Q: The target is bacterial 3-dehydroquinate dehydratase, with this sequence: MNILVINGPNTNMFGVAQTKIFGNITLGDIENKIKEAALGSAKVSFFQSNHEGAIIDRIHRAYDESIDYIIINAGAYAHTSIAIRDAFLATNIPFIEVHMSNIYAREDFRNKSYLSDIALGVITGFGDNSYILALAHLLSIEKRNNN

The starting minibinder is: MSSEFKIVRTTRFTVGGDDYIKYVLKKENGQKAIIIINLDGDIDYEELYKTFVKILNSGDGDEDIVINIPLVKSQEDFDELQKYIKED

Folding the sequences together gives this model.
């Protein structure tokens, strides 16, 4: 099973900025936790960009690479990007949307996501473990499919 | 042990013709977790719930957690599901 983890704008600043909201863990630390949790069960690759078009291009390449699932923290683009939404619709790659903070407890404009209604699931508010919960769900789906 | 999530409410409901289960869990520190799972999907929701709770109990934090596995195909149904999150 091939999983791609996409991280959107400003996620490269985890552990550096806004640590009261996102904690002290870095994106590299999160990647290592995901690799460890997936060891022996899934092949995981990682991509981060602040550029909307680069994320779209990465989703398109995932289609050509036969990526089975995406875990995405789209950052602010979750709340603004019809273009990323359309990239998922065009490629039909199943994905889980994650947020490190509880988006339902922040500004009103974060209550709405252009990704959530087409995602397999939405997980928010558990910091870096939001990614681990998403991975656990994907591993559960794949185990059932393989019998 | 004092950091374990405990169920405070379980609700079963229907949206868009599908059945769902909502678990509301709390820790002693007041941290809340909401888990919503579509029962009409091809998912063993009891096994999934147990897996989620094991991970929830292994972490620390003080922010409320929402896990929503809706398997919906319309924005209208998803928007209705959001009411169950905000209700708690």
């Amino acid at each position: 099973m091939n999983i791609l983890v996409i991280n959107g704008p400003n996620t490269n600043m985890f552990g550096v900025a806004q640590t009261k909201i996102f904690g002290n863990i870095t994106l590299g630390d999160i990647e290592n936790k995901i690799k460890e949790a997936a060891l022996g069960s899934a092949k995981v690759s990682f991509f981060q960009s602040n550029h909307e078009g680069a994320i779209i291009d990465r989703i398109h390449r995932a289609y050509d690479e036969s990526i089975d699932y995406i875990i995405i923290n789209a950052g602010a683009y979750a709340h603004t990007s019809i273009a990323i939404r359309d990239a998922f619709l065009a490629t039909n790659i199943p994905f889980i949307e994650v947020h490190m903070s509880n988006i339902y407890a922040r500004e009103d404009f974060r209550n709405k996501s252009y990704l959530s209604d087409i995602a397999l699931g939405v997980i928010t508010g558990f910091g870096d473990n939001s990614y681990i919960l998403a991975l656990a769900h994907l591993l559960s789906i794949e185990k059932r499919n393989n019998n | 042990m004092s950091s374990e999530f405990k169920i405070v409410r379980t609700t079963r409901f229907t949206v868009g013709g599908d059945d769902y289960i909502k678990y509301v869990l709390k820790k002693e520190n007041g941290q809340k977790a909401i888990i919503i799972i579509n029962l009409d999907g091809d998912i063993d929701y009891e096994e999934l719930y147990k897996t989620f709770v094991k991970i929830l109990n292994s972490g620390d934090g003080d922010e409320d957690i929402v896990i929503n596995i809706p398997l919906v195909k319309s924005q209208e149904d998803f928007d209705e599901l959001q009411k169950y999150i905000k209700e708690d």

A: Every structure and every change in binding discussed here is a model's prediction, not a measurement.

Q: The first trial makes four binder swaps: Ile55→Thr, Leu56→Tyr, Ile65→Leu and Gln75→Met. On the target, Ile55 rests against Ile132 and Leu133, Leu56 against Phe126, Ile65 against Gly125 and Phe126, and Gln75 against Asp117. What happens?

A: A large predicted loss, with no reliable placement of the binder. Adding hydroxyl groups to a greasy patch may be costly, but no swap is isolated. The starting design remains the template, the best so far.

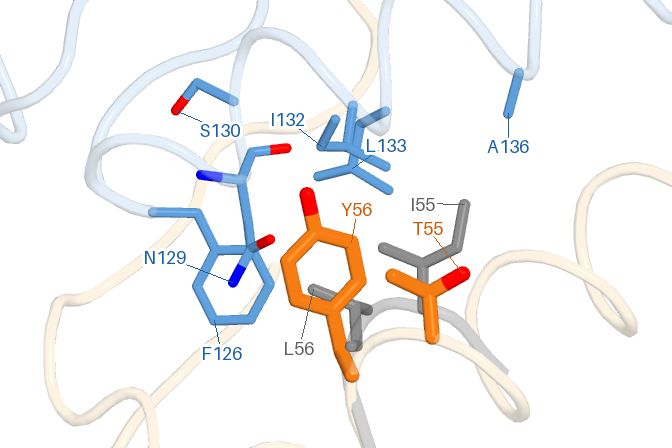
Ile55→Thr and Leu56→Tyr overlaid on the earlier pose near target Phe126, Ile132 and Leu133, with old side chains gray, new ones orange and target residues blue. Only one of the repeated predictions is pictured each time, with dashes for its possible hydrogen bonds; the text follows the consensus of the predictions, so the two can differ.

Q: What about Phe52→Tyr, Phe78→Leu, Asp79→Leu and Gln82→Met? Phe52 meets target Leu133 and His137, Phe78 meets Ser116 and Asp117, Asp79 forms a salt bridge with Lys112, and Gln82 hydrogen-bonds to Tyr104.

A: The variant badly underperforms in silico, and its position is uncertain. Giving up the binder's second-helix salt bridge and hydrogen bond could contribute, as could either phenylalanine swap.

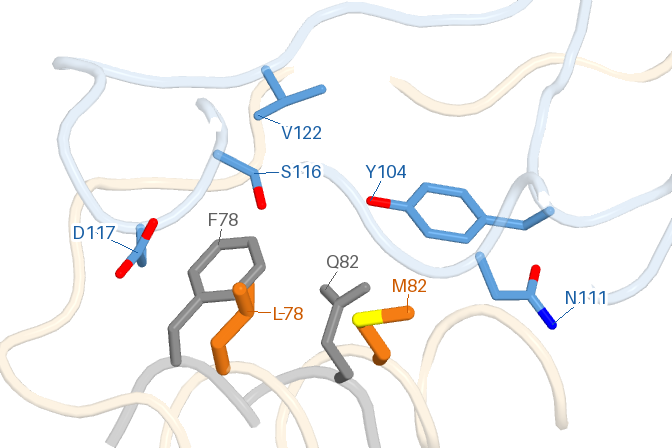
Phe78→Leu and Gln82→Met beside target Tyr104, Ser116 and Asp117.

Q: And Asp42→Asn, in a loop whose backbone hydrogen-bonds to target Arg144?

A: It is predicted to be very harmful, leaving no dependable pose. A backbone bond doesn't explain this, though the negative charge may matter near the arginine.

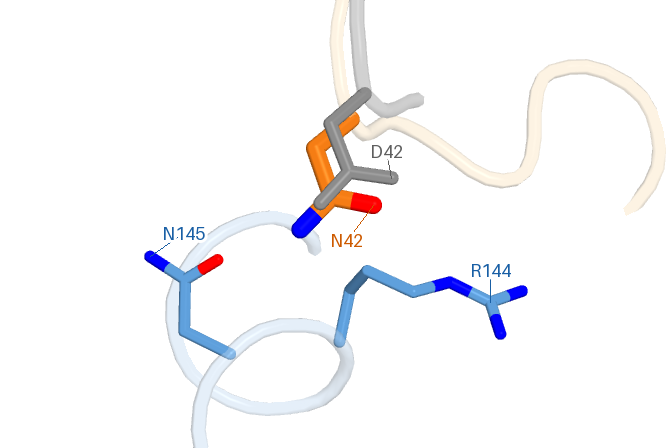
Asp42→Asn with target Arg144 and Asn145.

Q: Take Leu56→Ile, Asp60→Glu, Glu63→Asn and Phe78→Ile. Leu56 leans on target Phe126, which Asp60 grazes. Glu63 touches Ser101 and bonds to Asn102's backbone, while Phe78 covers Ser116 and Asp117.

A: Binding is much less likely, by the model, which cannot settle on an arrangement. Several contact points change shape together, so the cause stays open.

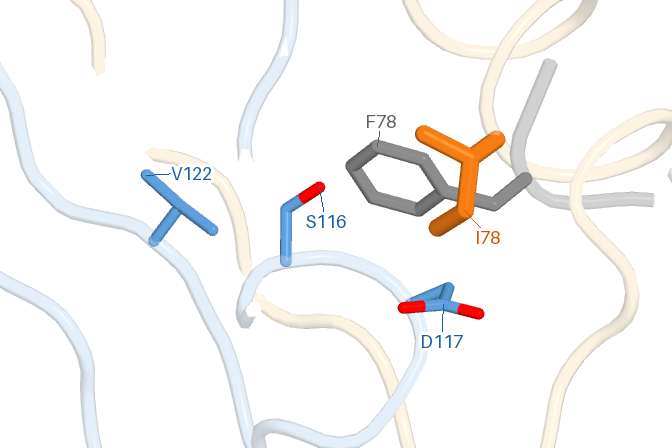
Phe78→Ile near target Ser116, Asp117 and Val122.

Q: How do Glu47→Asp and Ile69→Val fare? Glu47 just reaches target Lys143, and Ile69, in the binder's fourth strand, sits against His137.

A: They bring a predicted loss and an uncertain pose. Each side chain is one carbon shorter and may fall short of its partner.

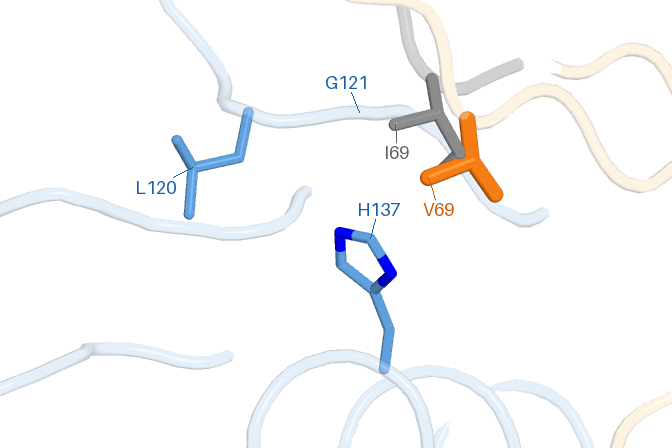
Ile69→Val by target Leu120, Gly121 and His137.

Q: Consider two loop swaps, Asp64→Asn and Val72→Arg. Asp64 skims target Asn102, Thr124 and Gly125, and Val72 skims Asp117.

A: The pair outperforms the template in silico and replaces it. Asn64's backbone hydrogen-bonds to target Asn102, and Arg72 bonds to Asn92. Binder Val66 gains contact with Thr124, while Glu63 loses its packing against Asn102. New polar anchors at both ends of the strand plausibly help, though their shares are unknown.

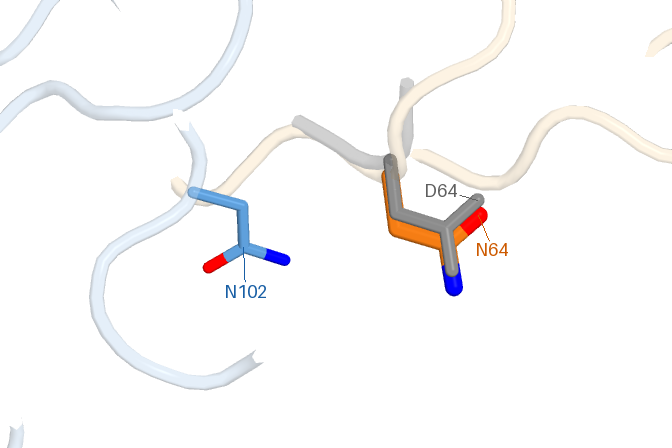
Asp64→Asn next to target Asn102.

Q: What of Phe52→Ile and Ile85→Phe? Phe52 lies against target Leu133 and His137, and Ile85 against Tyr104.

A: The predicted loss is large, and no trustworthy pose emerges. Both positions stay hydrophobic, which suggests that shape matters at one or both.

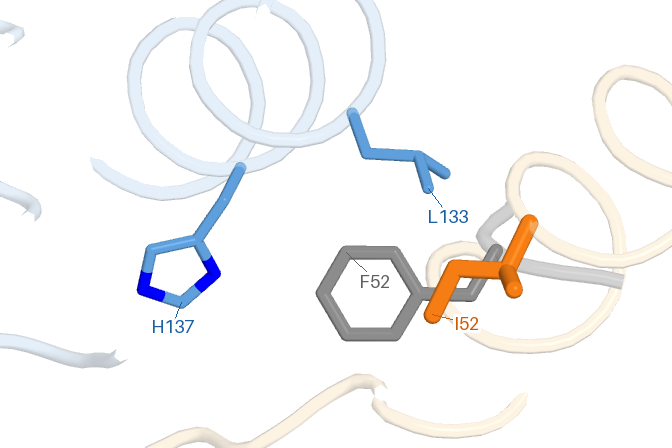
Phe52→Ile facing target Leu133 and His137.

Q: Suppose we combine Phe52→Ser, Gly59→Ile, Asn68→Val and Arg72→Gly. Besides Phe52's contacts, Gly59 brushes target Phe126 and Asn129, Asn68 pairs with Val122 through the backbone, and Arg72 bonds to Asn92.

A: This underperforms severely in silico, without a credible placement. Losing the aromatic ring and the arginine's bond are plausible causes, but Val68 and Ile59 cannot be judged separately.

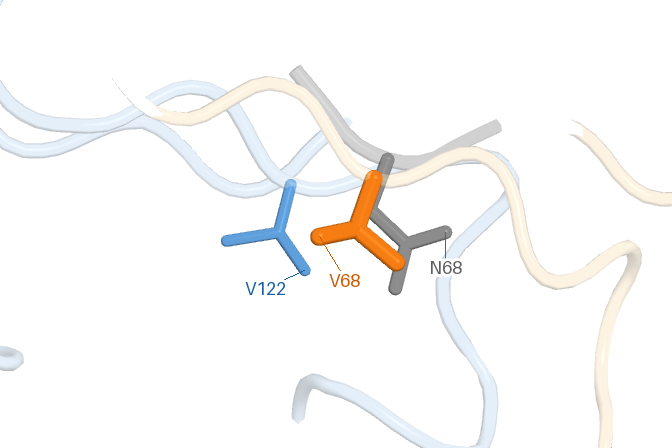
Asn68→Val alongside target Val122.

Q: And Leu48→Ile with Pro70→Ile? Leu48 presses on target His137, and Pro70 lightly touches Ala119, Leu120 and Gly121.

A: Together they are predicted to be very harmful, and the binder's location is unclear. Isoleucine branches close to the backbone and might fit either site poorly.

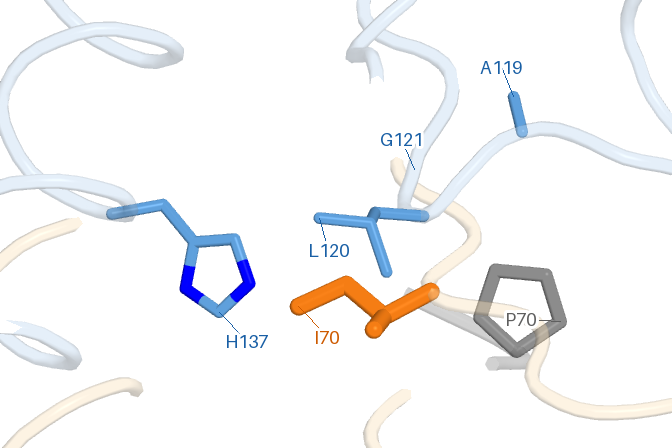
Pro70→Ile overlaid on the earlier pose near target Ala119, Leu120, Gly121 and His137.

Q: What does Pro70→Lys do alone, beside that same target loop?

A: It gives a large predicted loss and no reliable pose. Proline's faint contacts don't account for it; its rigidity may help shape the binder's loop in this template.

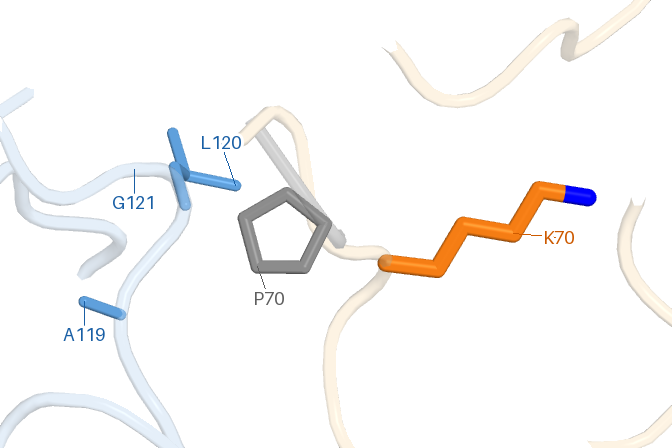
Pro70→Lys overlaid on the earlier pose near target Ala119, Leu120 and Gly121.

Q: How about Gln82→Leu? In the current template, Gln82 only grazes target Tyr104 and Asn111.

A: The variant is less likely to bind, by the model. Leu82 settles against target Tyr104 and binder Ile55 reaches Asn129, but binder Val66 loses Tyr104 and Ile67 loses Ile123. The new packing seems to come at the strand's expense.

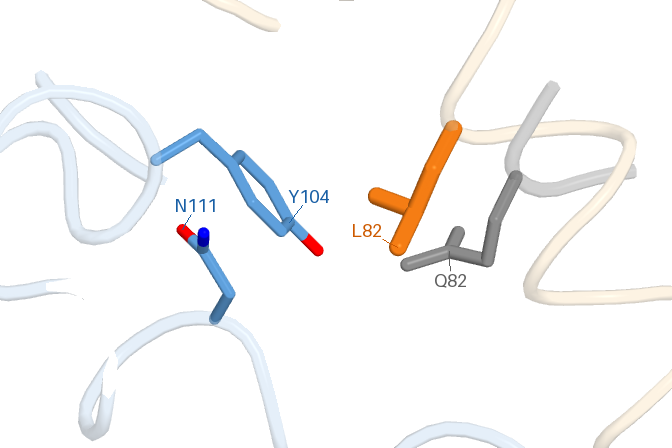
Gln82→Leu with target Tyr104 and Asn111.

Q: And Ile43→Ser, at a loop position in slight contact with target His137 and Arg144?

A: It falls far below the template in silico. Ser43 still skims those residues, plus Ile141, while binder Val66 loses its packing with Thr124. These small shifts hardly explain the drop; isoleucine's bulk may support the binder's own fold.

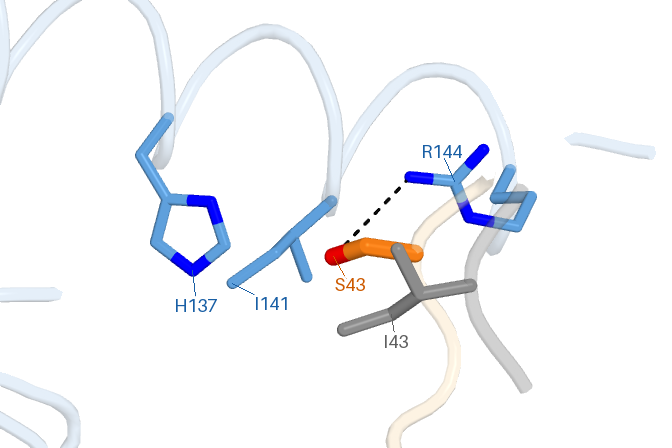
Ile43→Ser near target His137, Ile141 and Arg144.

Q: Take Asp42→Pro, Glu63→Ala, Asn64→Gln and Leu71→Ala. Asp42 bonds to target Arg144, Glu63 and Asn64 both bond to Asn102, and Leu71 brushes Ala119 and Leu120.

A: A large predicted loss follows. Pro42 keeps the backbone bond and Ile43 gains target Ile141, but Ala63, Gln64 and Ala71 make only glancing contacts. Both bonds to Asn102 vanish, binder Ile65 loses Phe126, and Val66 loses Tyr104 and its backbone pairing with Thr124. That end of the strand appears to come loose.

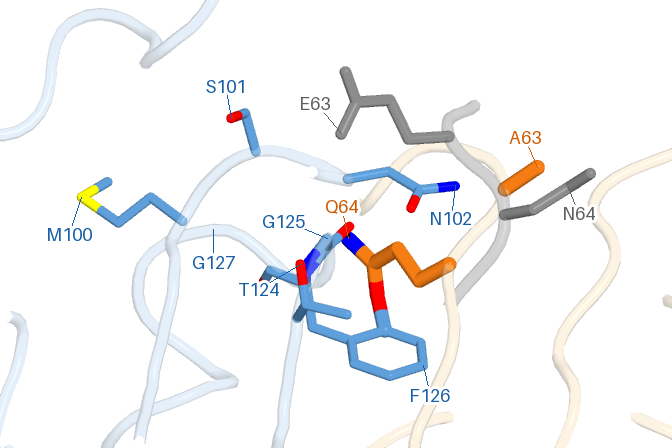
Asn64→Gln and Glu63→Ala near target Ser101, Asn102, Thr124 and Gly125.

Q: What about Leu71→Lys alone, given leucine's light contact with target Ala119 and Leu120?

A: The model finds binding far less likely and cannot place the binder firmly. Those contacts explain little, though a charge may be unwelcome in such nonpolar surroundings.

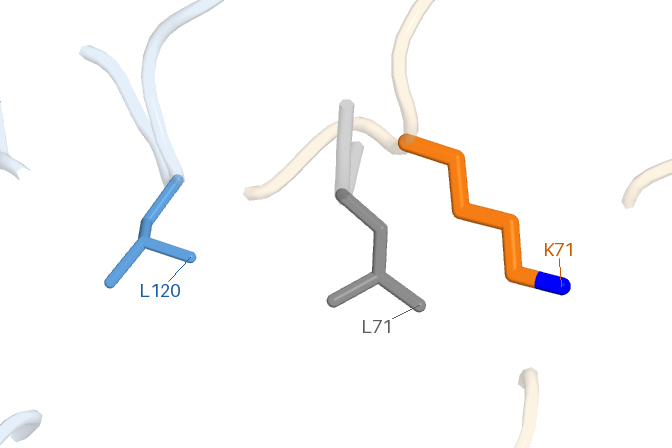
Leu71→Lys beside target Leu120.

Q: And Leu48→His with Leu71→Phe, where the leucines meet target His137 and the Ala119–Leu120 loop, respectively?

A: They underperform in silico. His48 keeps target His137 and adds a hydrogen bond to Ser140, while Phe71 only grazes Leu120. One or both rings may fit less well than leucine, despite the extra bond.

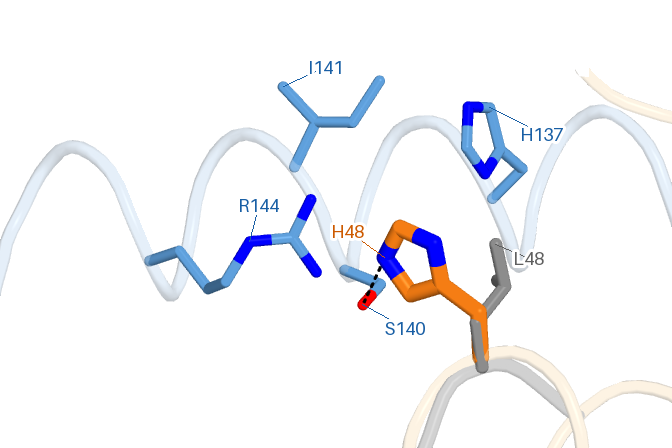
Leu48→His among target His137, Ser140, Ile141 and Arg144.

Q: Consider Asp44→Gly, Asp60→Glu, Glu63→Gln and Arg72→Lys. The aspartates brush target Arg144 and Phe126, respectively, Glu63 bonds to Asn102's backbone, and Arg72 bonds to Asn92.

A: The set is predicted to be very harmful, with no clear pose. Even similar side chains can alter hydrogen-bond geometry, and glycine adds flexibility, but no single cause stands out.

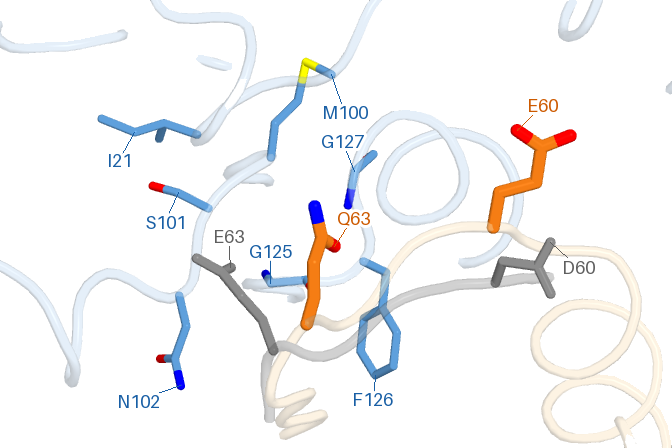
Glu63→Gln and Asp60→Glu near target Ser101, Asn102 and Phe126.

Q: What comes of Phe52→Ile, Asp60→Gln, Ile67→His and Gln82→Ala? Phe52 and Ile67 share target Leu133 and also touch His137 and Ile123, respectively. Asp60 skims Phe126, and Gln82 skims Tyr104 and Asn111.

A: A large predicted loss, with the placement unresolved. Polar histidine probably suits this hydrophobic patch poorly, although the other swaps may contribute.

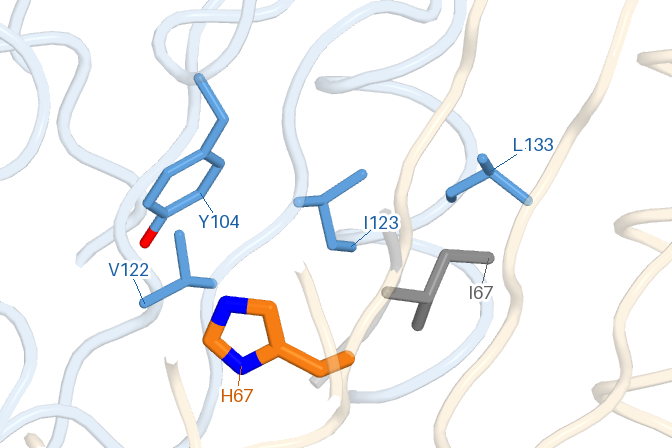
Ile67→His among target Tyr104, Val122, Ile123 and Leu133.

Q: And Asn68→Ile alone, where the binder's strand pairs with the backbone of target Val122?

A: This is a large predicted gain, and the variant becomes the template. The pairing persists, binder Pro70 now rests on target Leu120, Phe78 reaches Val122, and Asp79 again forms its salt bridge with Lys112. Isoleucine favors strands far more than asparagine does, so it may steady this segment and seat its neighbors. The similar valine appeared only alongside three other swaps.

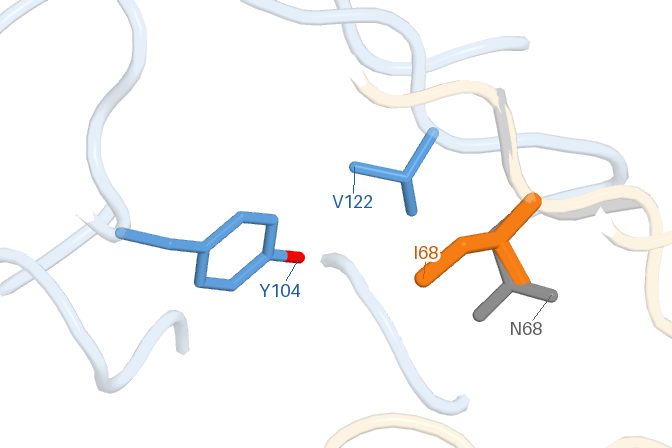
Asn68→Ile with target Tyr104 and Val122.

Q: How about Glu4→Leu, Pro70→Lys, Lys73→Val and Leu81→Ile? Pro70 lies against target Leu120 and Lys73 against Ile118, while Glu4 and Leu81 have no lasting target contact.

A: The variant outperforms the template in silico and is carried forward. Lys70 hydrogen-bonds to the backbone of target Ser116, Asp117 and Ala119, touches Asp117, and pairs backbones with Leu120. Val73 lies against Asp117 and pairs with its backbone, and Arg72 now meets Ile118. Leu4 and Ile81 still make no steady contact.

Unlike proline, lysine has a backbone NH to donate, and its amine suits exposed carbonyls. Yet the same swap was a large predicted loss earlier, so any benefit probably depends on Ile68 or the accompanying swaps.

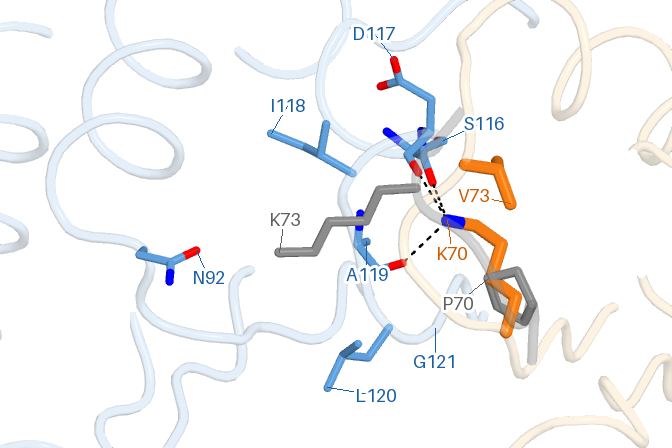
Pro70→Lys and Lys73→Val along target Ser116 to Gly121, with Asn92 nearby.

Q: Which design is best overall?

A: That last one, which far outperforms the start in silico and has a confidently modelled interface. It carries Glu4→Leu, Asp64→Asn, Asn68→Ile, Pro70→Lys, Val72→Arg, Lys73→Val and Leu81→Ile: MSSLFKIVRTTRFTVGGDDYIKYVLKKENGQKAIIIINLDGDIDYEELYKTFVKILNSGDGDENIVIIIKLRVSQEDFDEIQKYIKED

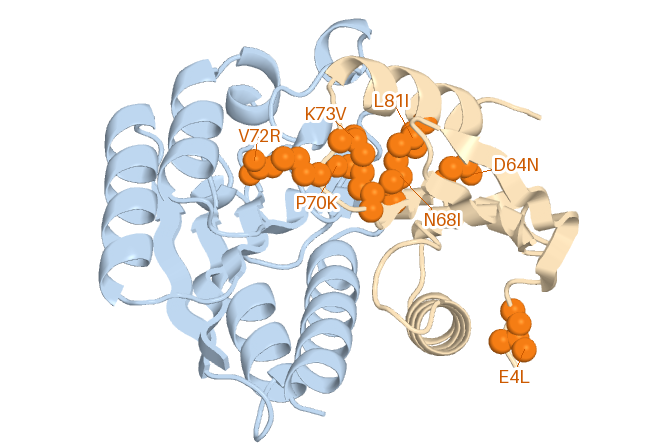
The final complex, with the target pale blue, the binder pale orange and side chains that differ from the start as orange spheres.

Q: What does this target want from a binder?

A: The predictions favor a hydrophobic strand at binder positions 65 to 69, pairing backbones with target Val122 and Thr124. Isoleucine at 68 is the clearest single gain. Beside the strand, binder Leu48, Phe52, Ile55 and Leu56 cover target His137, Leu133, Ile132 and Phe126. On the other side, binder Phe78 meets Ser116, Asp117 and Val122, while Gln82 and Ile85 meet Tyr104.

At the strand's ends, the model favors polar anchors: binder Glu63 and Asn64 at target Asn102, Arg72 at Asn92, and, in the final setting, Lys70 and Val73 bonding to the target backbone around Asp117. These were mostly changed in groups, so their individual worth is uncertain.

The predictions argue against removing the charge at binder position 42, putting serine at 43, lysine at 71 or leucine at 82, and replacing Pro70 in isolation before the strand carries Ile68. Every combination that disturbed Leu48, Phe52, Leu56 or Phe78 also lost ground. A new contact is not enough by itself, especially when modelled contacts along the strand are lost.